# An antibody on the strands and helices of an ArsR family regulator

A glutamine stood at the heart of this site on a bacterial ArsR family transcriptional regulator. Its amide, able to both donate and accept hydrogen bonds, lay between a strand bearing arginines and the start of a helix.

Target sequence: MRRLERVLQALADPTRRRILDLLAEGDLAAGEIAAHFPAISRPAVSQHLAVLREAGLVRERREGRRRIYQLEPEPLRELWEGWLARYQRFWDDRLASLKRLVESADWEGEGQEEDGGSRIPPDRGGS

Starting antibody Fv: VH: EVQLVQSGAEVKKPGASVKVSCKASGYTSTSDYIHWVRQAPGQGLEWIGYIYLYDGKTTYRRKFQGRVTMTADTSTSTVYMELSSLRSEDTAVYYCARGPSGARSRGRLDYWGQGTLVTVSS VL: DVQVTQSPSSLSASVGDRVTITCRSSQSIELFKGLNFLSWYLHKPGKAPQLLIYEVSKRASGVPDRFSGSGSGTDFTLTISSLQPEDFATYYCQQNFFGPLTFGQGTKVEIK

A model of the two together, with the target as the first chain:
Amino acid sequence: MRRLERVLQALADPTRRRILDLLAEGDLAAGEIAAHFPAISRPAVSQHLAVLREAGLVRERREGRRRIYQLEPEPLRELWEGWLARYQRFWDDRLASLKRLVESADWEGEGQEEDGGSRIPPDRGGS
Amino acid sequence: EVQLVQSGAEVKKPGASVKVSCKASGYTSTSDYIHWVRQAPGQGLEWIGYIYLYDGKTTYRRKFQGRVTMTADTSTSTVYMELSSLRSEDTAVYYCARGPSGARSRGRLDYWGQGTLVTVSS
Amino acid sequence: DVQVTQSPSSLSASVGDRVTITCRSSQSIELFKGLNFLSWYLHKPGKAPQLLIYEVSKRASGVPDRFSGSGSGTDFTLTISSLQPEDFATYYCQQNFFGPLTFGQGTKVEIK
């Protein structure tokens, strides 16, 4: 619960979400990350990384003088499974309703078919 | 060339513990992950967990939580897996495997040890 | 946890045959921009497993081009375009990004 709240607070910032997307494609040094954000200062990028690290969303390691950052996706999985997934039913029900509406244009009379299965929504931005 | 060399076969009684070693030779980064995977007779591959060599932090499959301990000795390039409270269903070949550094690659098991048969018999 | 399920559990084939094995995940494993962390392994009795394919379709070093992978989301396929004598083995799919790593139950490819 407190872990979930820290993760949500960390994700509230679009720069931090962008950093996570970059790290989903591979590990980066702090300087490499900062190069993607020329409009903000190096100390501001370092502060973003500290917030992400304290939320458990990134790990850091040293290689010589460089700090290398790695995405830690487990808190994102916990956010999905622990909270967001309970809401997927609303999307699944609406998709089933839309499907019925689209298909009823070809039916004689009003079919009373309902897809009772829940489906997990497509991943929309975890990287 | 990276090679992972495991300790030899073991025979144990139910309730005992076993400690299997996995020694890396050649090149292994201190930021690699070492995974453990087992195969019981007639069964498929089952992931047990990993240890992150950089900081020694571990992640275990829930089924093994409380019975498994993974440790690393970076001075000898050796990882250990200890499984306690052994049961007959723990009879299996136990493999160590490398996952390279990085979130994208840490679950890509590109080098494997030769396997260690652990037999638990009453 | 994300489960992956293979089909078929076994098959018989002759040298030269095209072989197709499917792997289905219990939920989508696709990340942003179509990235899917699905791997395939070959395992022969008495030997360690060998990585064949990672990230759905990328061949590991030294893997012949007769091995190919495809798919996204929940449905993935390993194809062996022309089966060779050394390809008779058990094949495993594996997801490796969300939660505990999970393997399929395996597909045994036997000589006909």

All structures and outcomes described here were computed predictions, untested by experiment. Antibody residues carry H: or L: for the heavy or light chain, target residues have no prefix, and numbering is sequential along each chain. Each mutant was made from the current lead, initially the starting design.

## The light chain at the helix

The first swap was L:Pro100 to Leu, in CDR-L3, where the proline had no stable contact. Binding with the leucine was predicted to hold, and the lead was unchanged. In a shifted pose, L:Leu100 rested against Arg77, while H:Asp55 and H:Lys57 formed salt bridges with Arg59 and Glu74. Losses may have offset these gains, since H:Ser101 released Arg61 and L:Phe97 left Pro73.

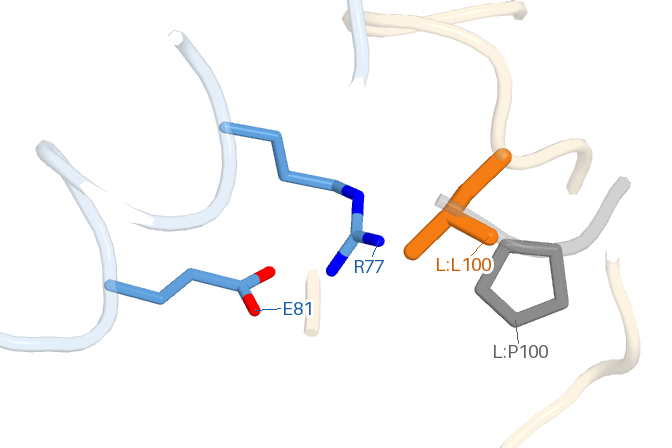
L:Pro100 to Leu near Arg77 and Glu81, with the old side chain gray, the new one orange and target residues blue. Throughout, dashed lines are the polar contacts of just the one model drawn; a bond that most other predictions lack is treated as absent in the text.

L:Phe97, which lay against Pro73, was changed to Ile. Predicted binding deteriorated versus the current lead. No reliable pose emerged, but a branched side chain may have covered the proline less well than a flat ring.

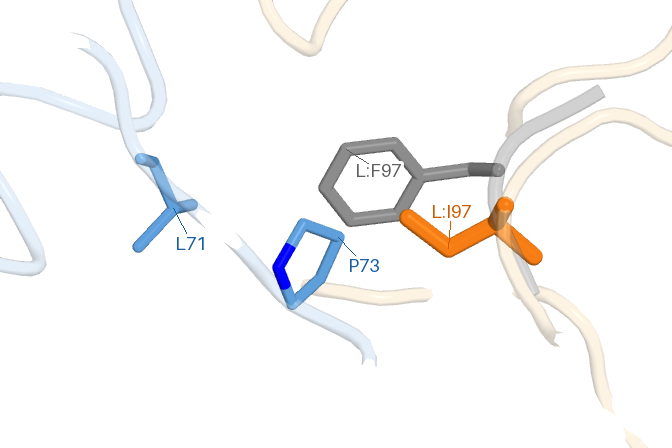
L:Phe97 to Ile, with Leu71 and Pro73.

## The strands and their rim

H:Ser31 to Glu replaced a CDR-H1 residue touching Arg61. The antibody was now expected to bind less readily. Although glutamate can pair with arginine, the mutant could not be placed with confidence, and the longer side chain may have fitted poorly.

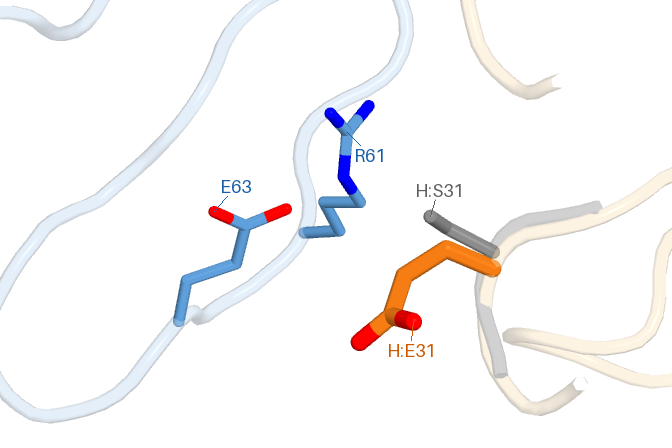
H:Ser31 to Glu, laid onto the lead's pose beside Arg61 and Glu63.

The next mutant combined H:Gly102 to Glu in CDR-H3 with L:Leu31 to Asp in CDR-L1. The glycine had grazed Asp27 and Gln70, whereas the leucine had no steady partner. Binding with the pair was predicted to worsen. The pose was uncertain, and although repulsion between H:Glu102 and Asp27 was plausible, neither swap could be singled out.

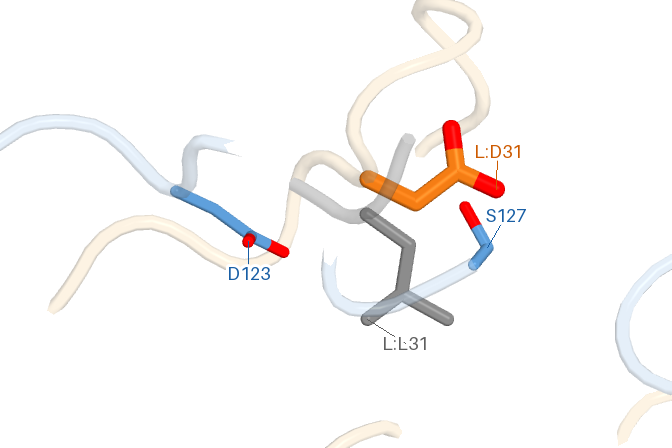
L:Leu31 to Asp, overlaid on the lead's pose with Asp123 and Ser127.

L:Leu31 to Lys then altered the same unengaged position alone. Computed binding fell below that of the current lead. With no dependable pose and no steady contact to lose, the structure offered no explanation.

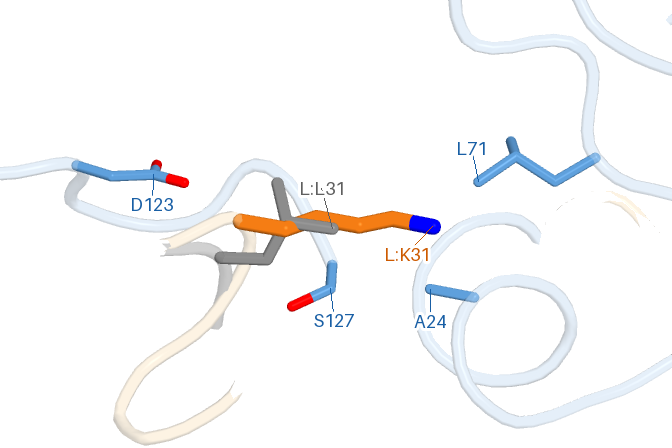
L:Leu31 to Lys, laid onto the lead's pose with Ala24, Leu71, Asp123 and Ser127.

H:Arg104 to Gln replaced a CDR-H3 residue hydrogen-bonded to the backbone of Glu25. This mutant was predicted to bind less readily. Its placement was unresolved, but the shorter, neutral glutamine probably lacked arginine's reach and its attraction to this acidic patch.

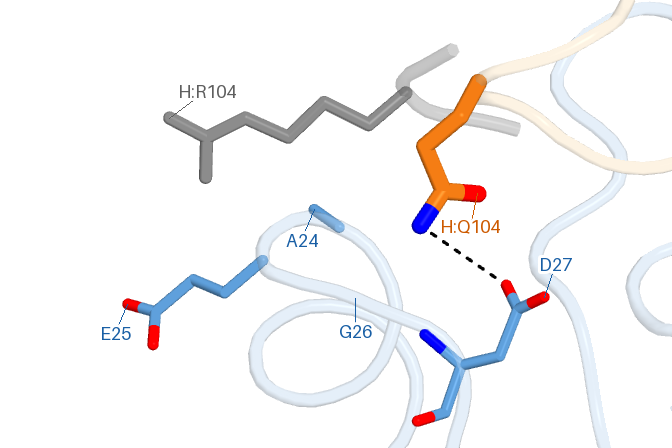
H:Arg104 to Gln, with Ala24, Glu25, Gly26 and Asp27.

H:Tyr33 to Ser came with L:Lys33 to Asn. The CDR-H1 tyrosine had leaned on Gln70 and hydrogen-bonded to it, while the CDR-L1 lysine had no lasting contact. Modelled binding with both swaps worsened. No trustworthy pose remained. Losing the tyrosine's hold was a likely cause, though it was not tested alone.

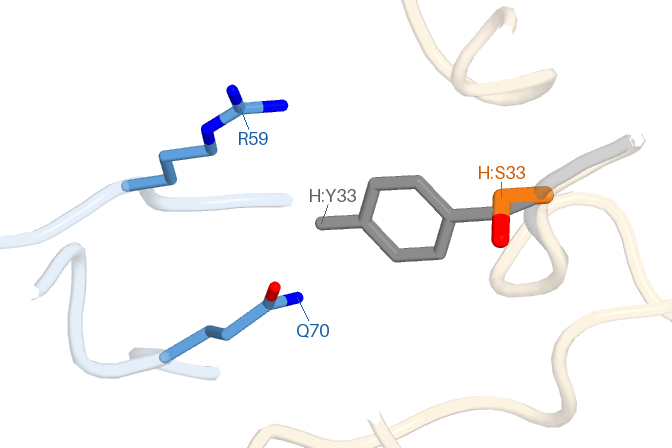
H:Tyr33 to Ser, superposed on the lead's pose near Arg59 and Gln70.

The unpartnered L:Lys33 was next changed to Arg. Predicted binding held steady versus the current lead, and the swap was not kept. As the pose moved, the arginine formed a salt bridge with Glu25, and the H:Ala103 backbone bonded to Asp27. Like charges may have cancelled the benefit, as H:Arg62 approached Arg77 and L:Asp1 approached Glu81.

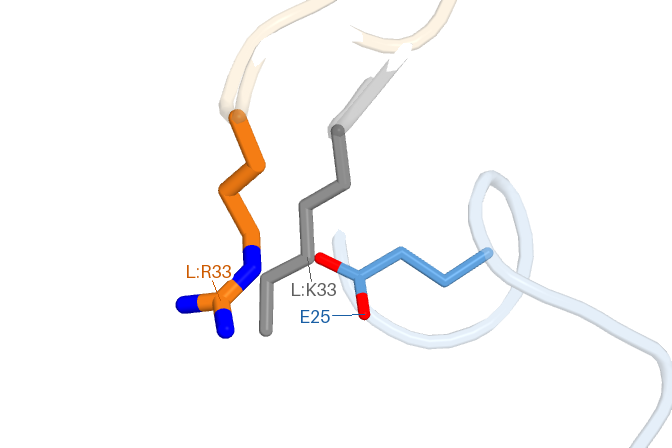
L:Lys33 to Arg, with Glu25.

H:Tyr52 to Arg was paired with L:Leu31 to Gly. The CDR-H2 tyrosine had lain along Arg59 and hydrogen-bonded to Gln70, while the leucine had no fixed partner. The antibody was now expected to bind less readily. Its pose was unclear. An arginine facing Arg59 could have been repelled, but the glycine might also have loosened CDR-L1.

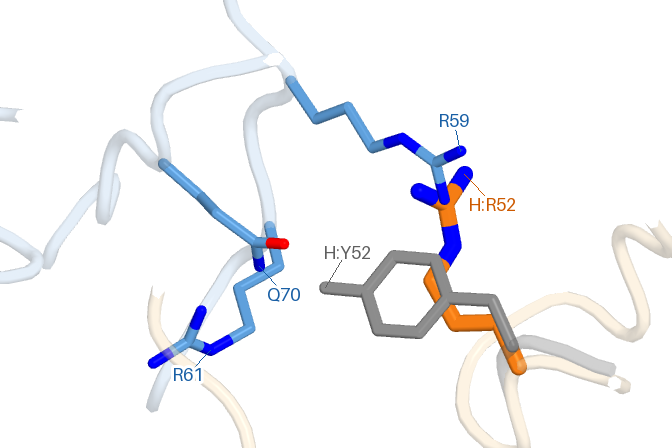
H:Tyr52 to Arg, laid onto the lead's pose with Arg59, Arg61 and Gln70.

H:Gly102 to Tyr put a large ring where glycine had only brushed Asp27 and Gln70. Binding with the tyrosine was predicted to worsen, and no convincing pose was found. Together with the earlier glutamate mutant, this suggested that the position needed glycine's small size or backbone freedom.

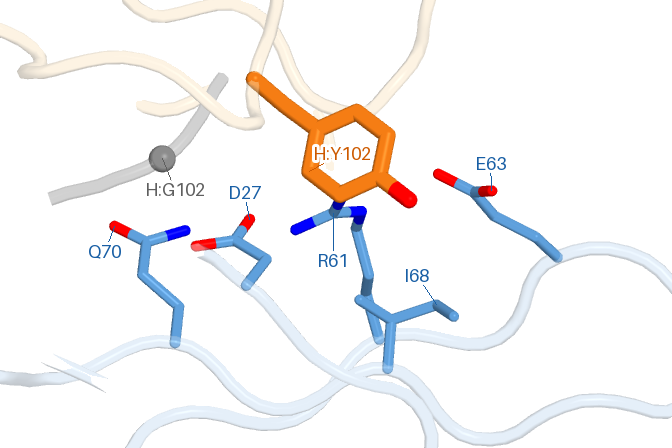
H:Gly102 to Tyr, overlaid on the lead's pose near Asp27, Arg61 and Gln70.

## CDR-H3 and the light-chain loops

H:Pro100 to Arg and L:Leu31 to Ile together replaced residues that had no steady contact with the target. Predicted binding improved greatly, and this mutant became the current lead. Neither new side chain engaged the target steadily, but the pose shifted. H:Ser101 and the H:Gly102 backbone gained hydrogen bonds to Gln70, and H:Arg104 settled against Ala24. The effect was probably indirect, through loop shape, and could not be assigned to either swap.

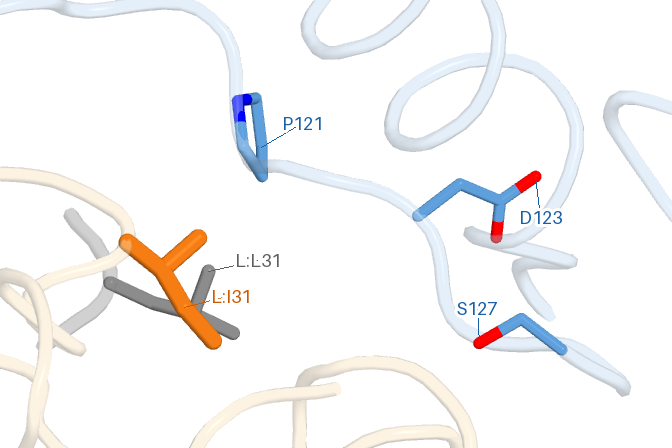
L:Leu31 to Ile, with Pro121, Asp123 and Ser127.

L:Pro100 to Leu recurred in this background, where the proline still lacked a partner. The antibody was now predicted to bind more readily, and the swap was carried forward. Leucine again met Arg77, but this time the shift brought L:Phe98 onto Leu76, while H:Arg104 slipped off Ala24. That added nonpolar packing may explain why a previously neutral swap helped here.

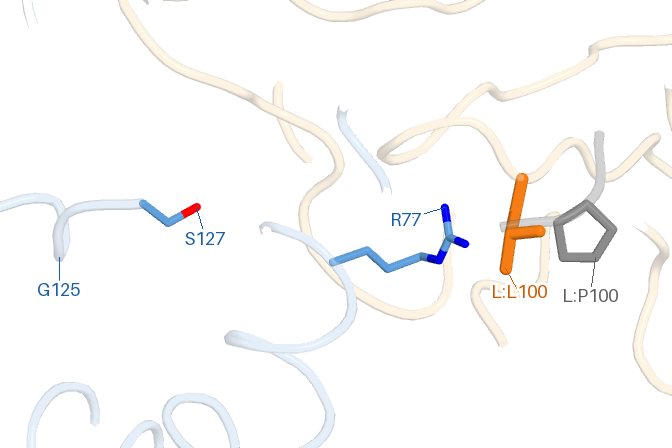
L:Pro100 to Leu, with Arg77, Gly125 and Ser127.

L:Ile29 to Val shortened a CDR-L1 side chain with no stable target contact. Computed binding with the valine improved, making this the current lead. Valine also stayed clear of the target, but L:Phe32 moved from Asp21 and Ala24 to Trp80, and L:Leu35 met Leu71. H:Arg104 bonded to the Ala24 backbone, while H:Ala103 left Pro73. The smaller residue may have let its loop settle differently against the target's nonpolar surface.

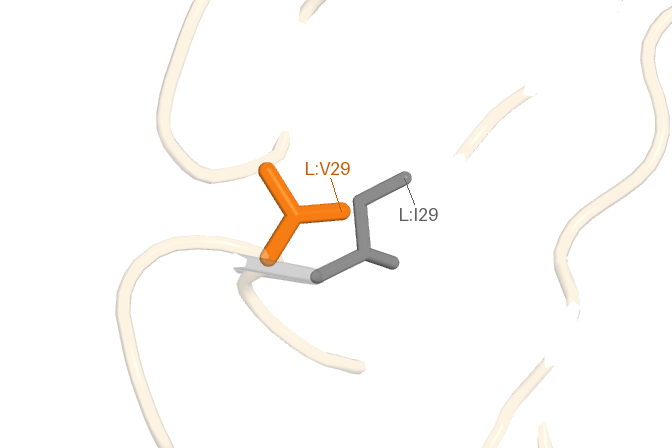
L:Ile29 to Val, with no target residue close enough to draw.

## Aromatic contacts across the site

H:Tyr54 to Phe was combined with H:Arg106 to Gln. The tyrosine had rested on Arg61 and hydrogen-bonded to the Arg62 backbone. The arginine had bonded to Gln70 and the Leu71 backbone, formed a salt bridge with Glu72 and lain against Pro73. Predicted binding deteriorated sharply versus the current lead.

In the altered pose, H:Phe54 kept Arg61 but lacked the hydroxyl for the backbone bond, and H:Gln106 merely skimmed Pro73. H:Tyr33, H:Gly102 and H:Arg104 also lost contacts, though H:Tyr52 and L:Ile31 gained packing. The lost polar network probably drove the decline, with each swap's share unknown.

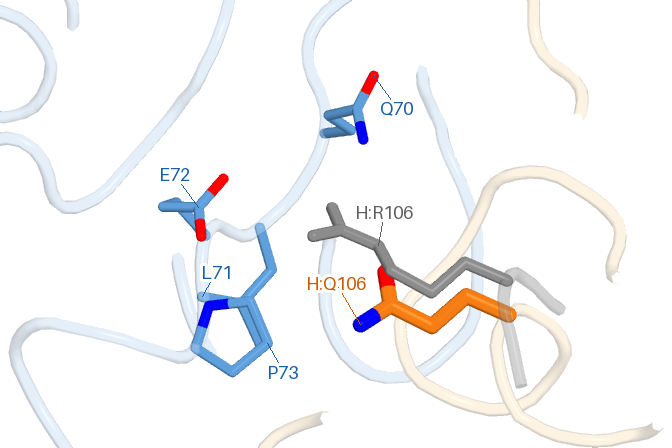
H:Arg106 to Gln, with Gln70, Leu71, Glu72 and Pro73.

L:Phe98 to Asp replaced a CDR-L3 ring nestled among Pro73, Leu76 and Arg77. The mutant was expected to bind far less readily. It had no reliable pose. A small carboxylate was presumably a poor cover for this largely nonpolar patch, even with Arg77 nearby.

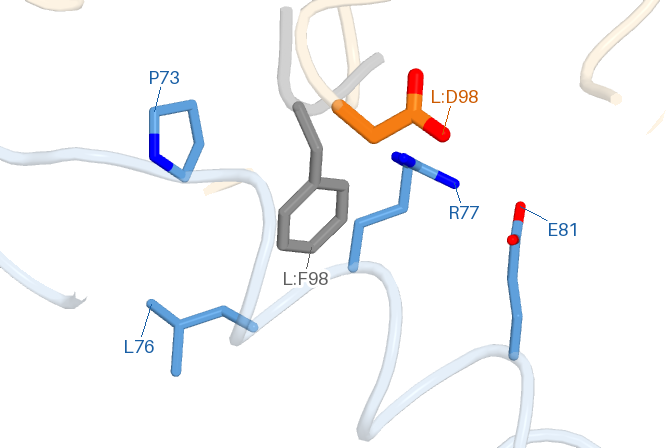
L:Phe98 to Asp, laid onto the lead's pose with Pro73, Leu76, Arg77 and Glu81.

The neighbouring L:Phe97, by now only grazing Arg77, Trp80 and Glu81, was changed to Asn. Binding with the asparagine was predicted to hold, and the lead stayed as it was. Asparagine lightly touched Arg77 and Glu81. The ring had seemed important when it covered Pro73, but apparently mattered little once it had moved away.

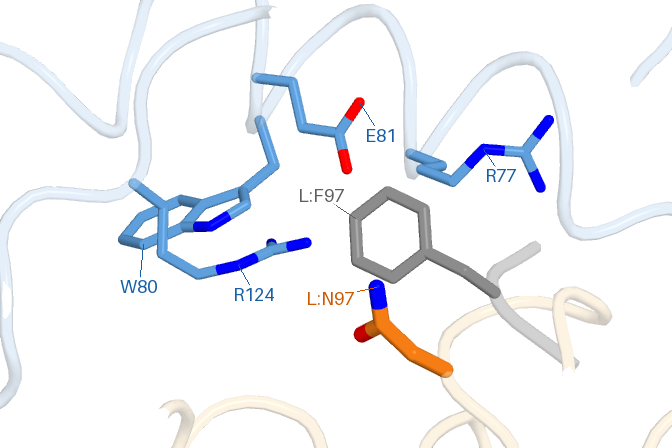
L:Phe97 to Asn, with Arg77, Trp80, Glu81 and Arg124.

H:Tyr52 to Val changed the residue that still lay along Arg59 and bonded to Gln70. Modelled binding declined versus the current lead. Valine scarcely reached Arg59. H:Tyr33 gained a hydrogen bond to that arginine but stopped packing against Gln70, which also lost its bonds to H:Ser101 and H:Gly102. The tyrosine thus appeared to support its neighbours' contacts as well as its own.

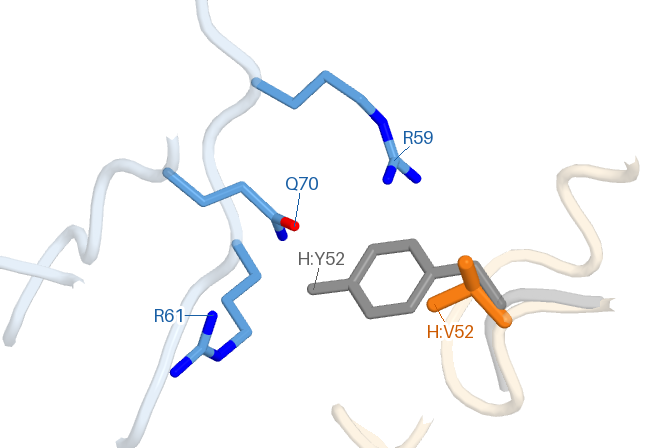
H:Tyr52 to Val, with Arg59, Arg61 and Gln70.

## The whole interface

The best design carried H:Pro100 to Arg, L:Ile29 to Val, L:Leu31 to Ile and L:Pro100 to Leu. Its interface was modelled with confidence, and its predicted binding was far better than at the start.

Final design: VH: EVQLVQSGAEVKKPGASVKVSCKASGYTSTSDYIHWVRQAPGQGLEWIGYIYLYDGKTTYRRKFQGRVTMTADTSTSTVYMELSSLRSEDTAVYYCARGRSGARSRGRLDYWGQGTLVTVSS VL: DVQVTQSPSSLSASVGDRVTITCRSSQSVEIFKGLNFLSWYLHKPGKAPQLLIYEVSKRASGVPDRFSGSGSGTDFTLTISSLQPEDFATYYCQQNFFGLLTFGQGTKVEIK

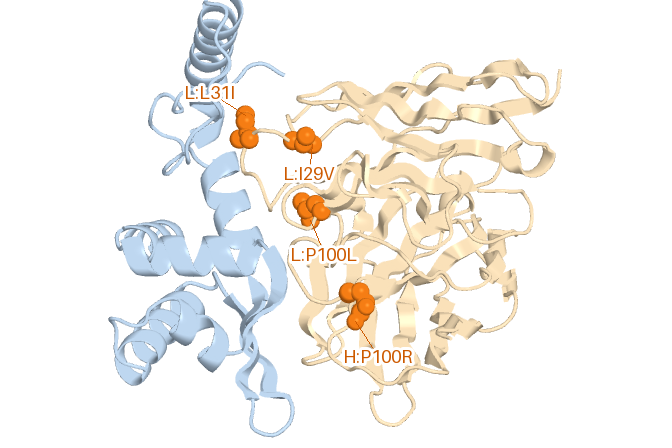
The final complex, with the target pale blue, the antibody pale orange and side chains that differ from the start as orange spheres.

On the strands, the predictions favored surrounding Gln70 with hydrogen-bonding partners: H:Tyr33, H:Tyr52, H:Ser101, the H:Gly102 backbone and H:Arg106. They favored keeping H:Ser31 small and arginine at H:104 near Glu25. H:Tyr54 against Arg61 and H:Arg106 beside Glu72 were supported only as a pair.

On the helical side, they favored nonpolar side chains, with L:Phe98 over Pro73 and Leu76, L:Leu100 against Arg77, and L:Phe32 reaching Trp80. Behind these contacts, they preferred L:Val29 and the combination of H:Arg100 with L:Ile31. They disfavored bulk at H:102, loss of the ring at H:52 or L:98, and new charges at H:31 or L:31, even where an opposite charge on the target lay close by.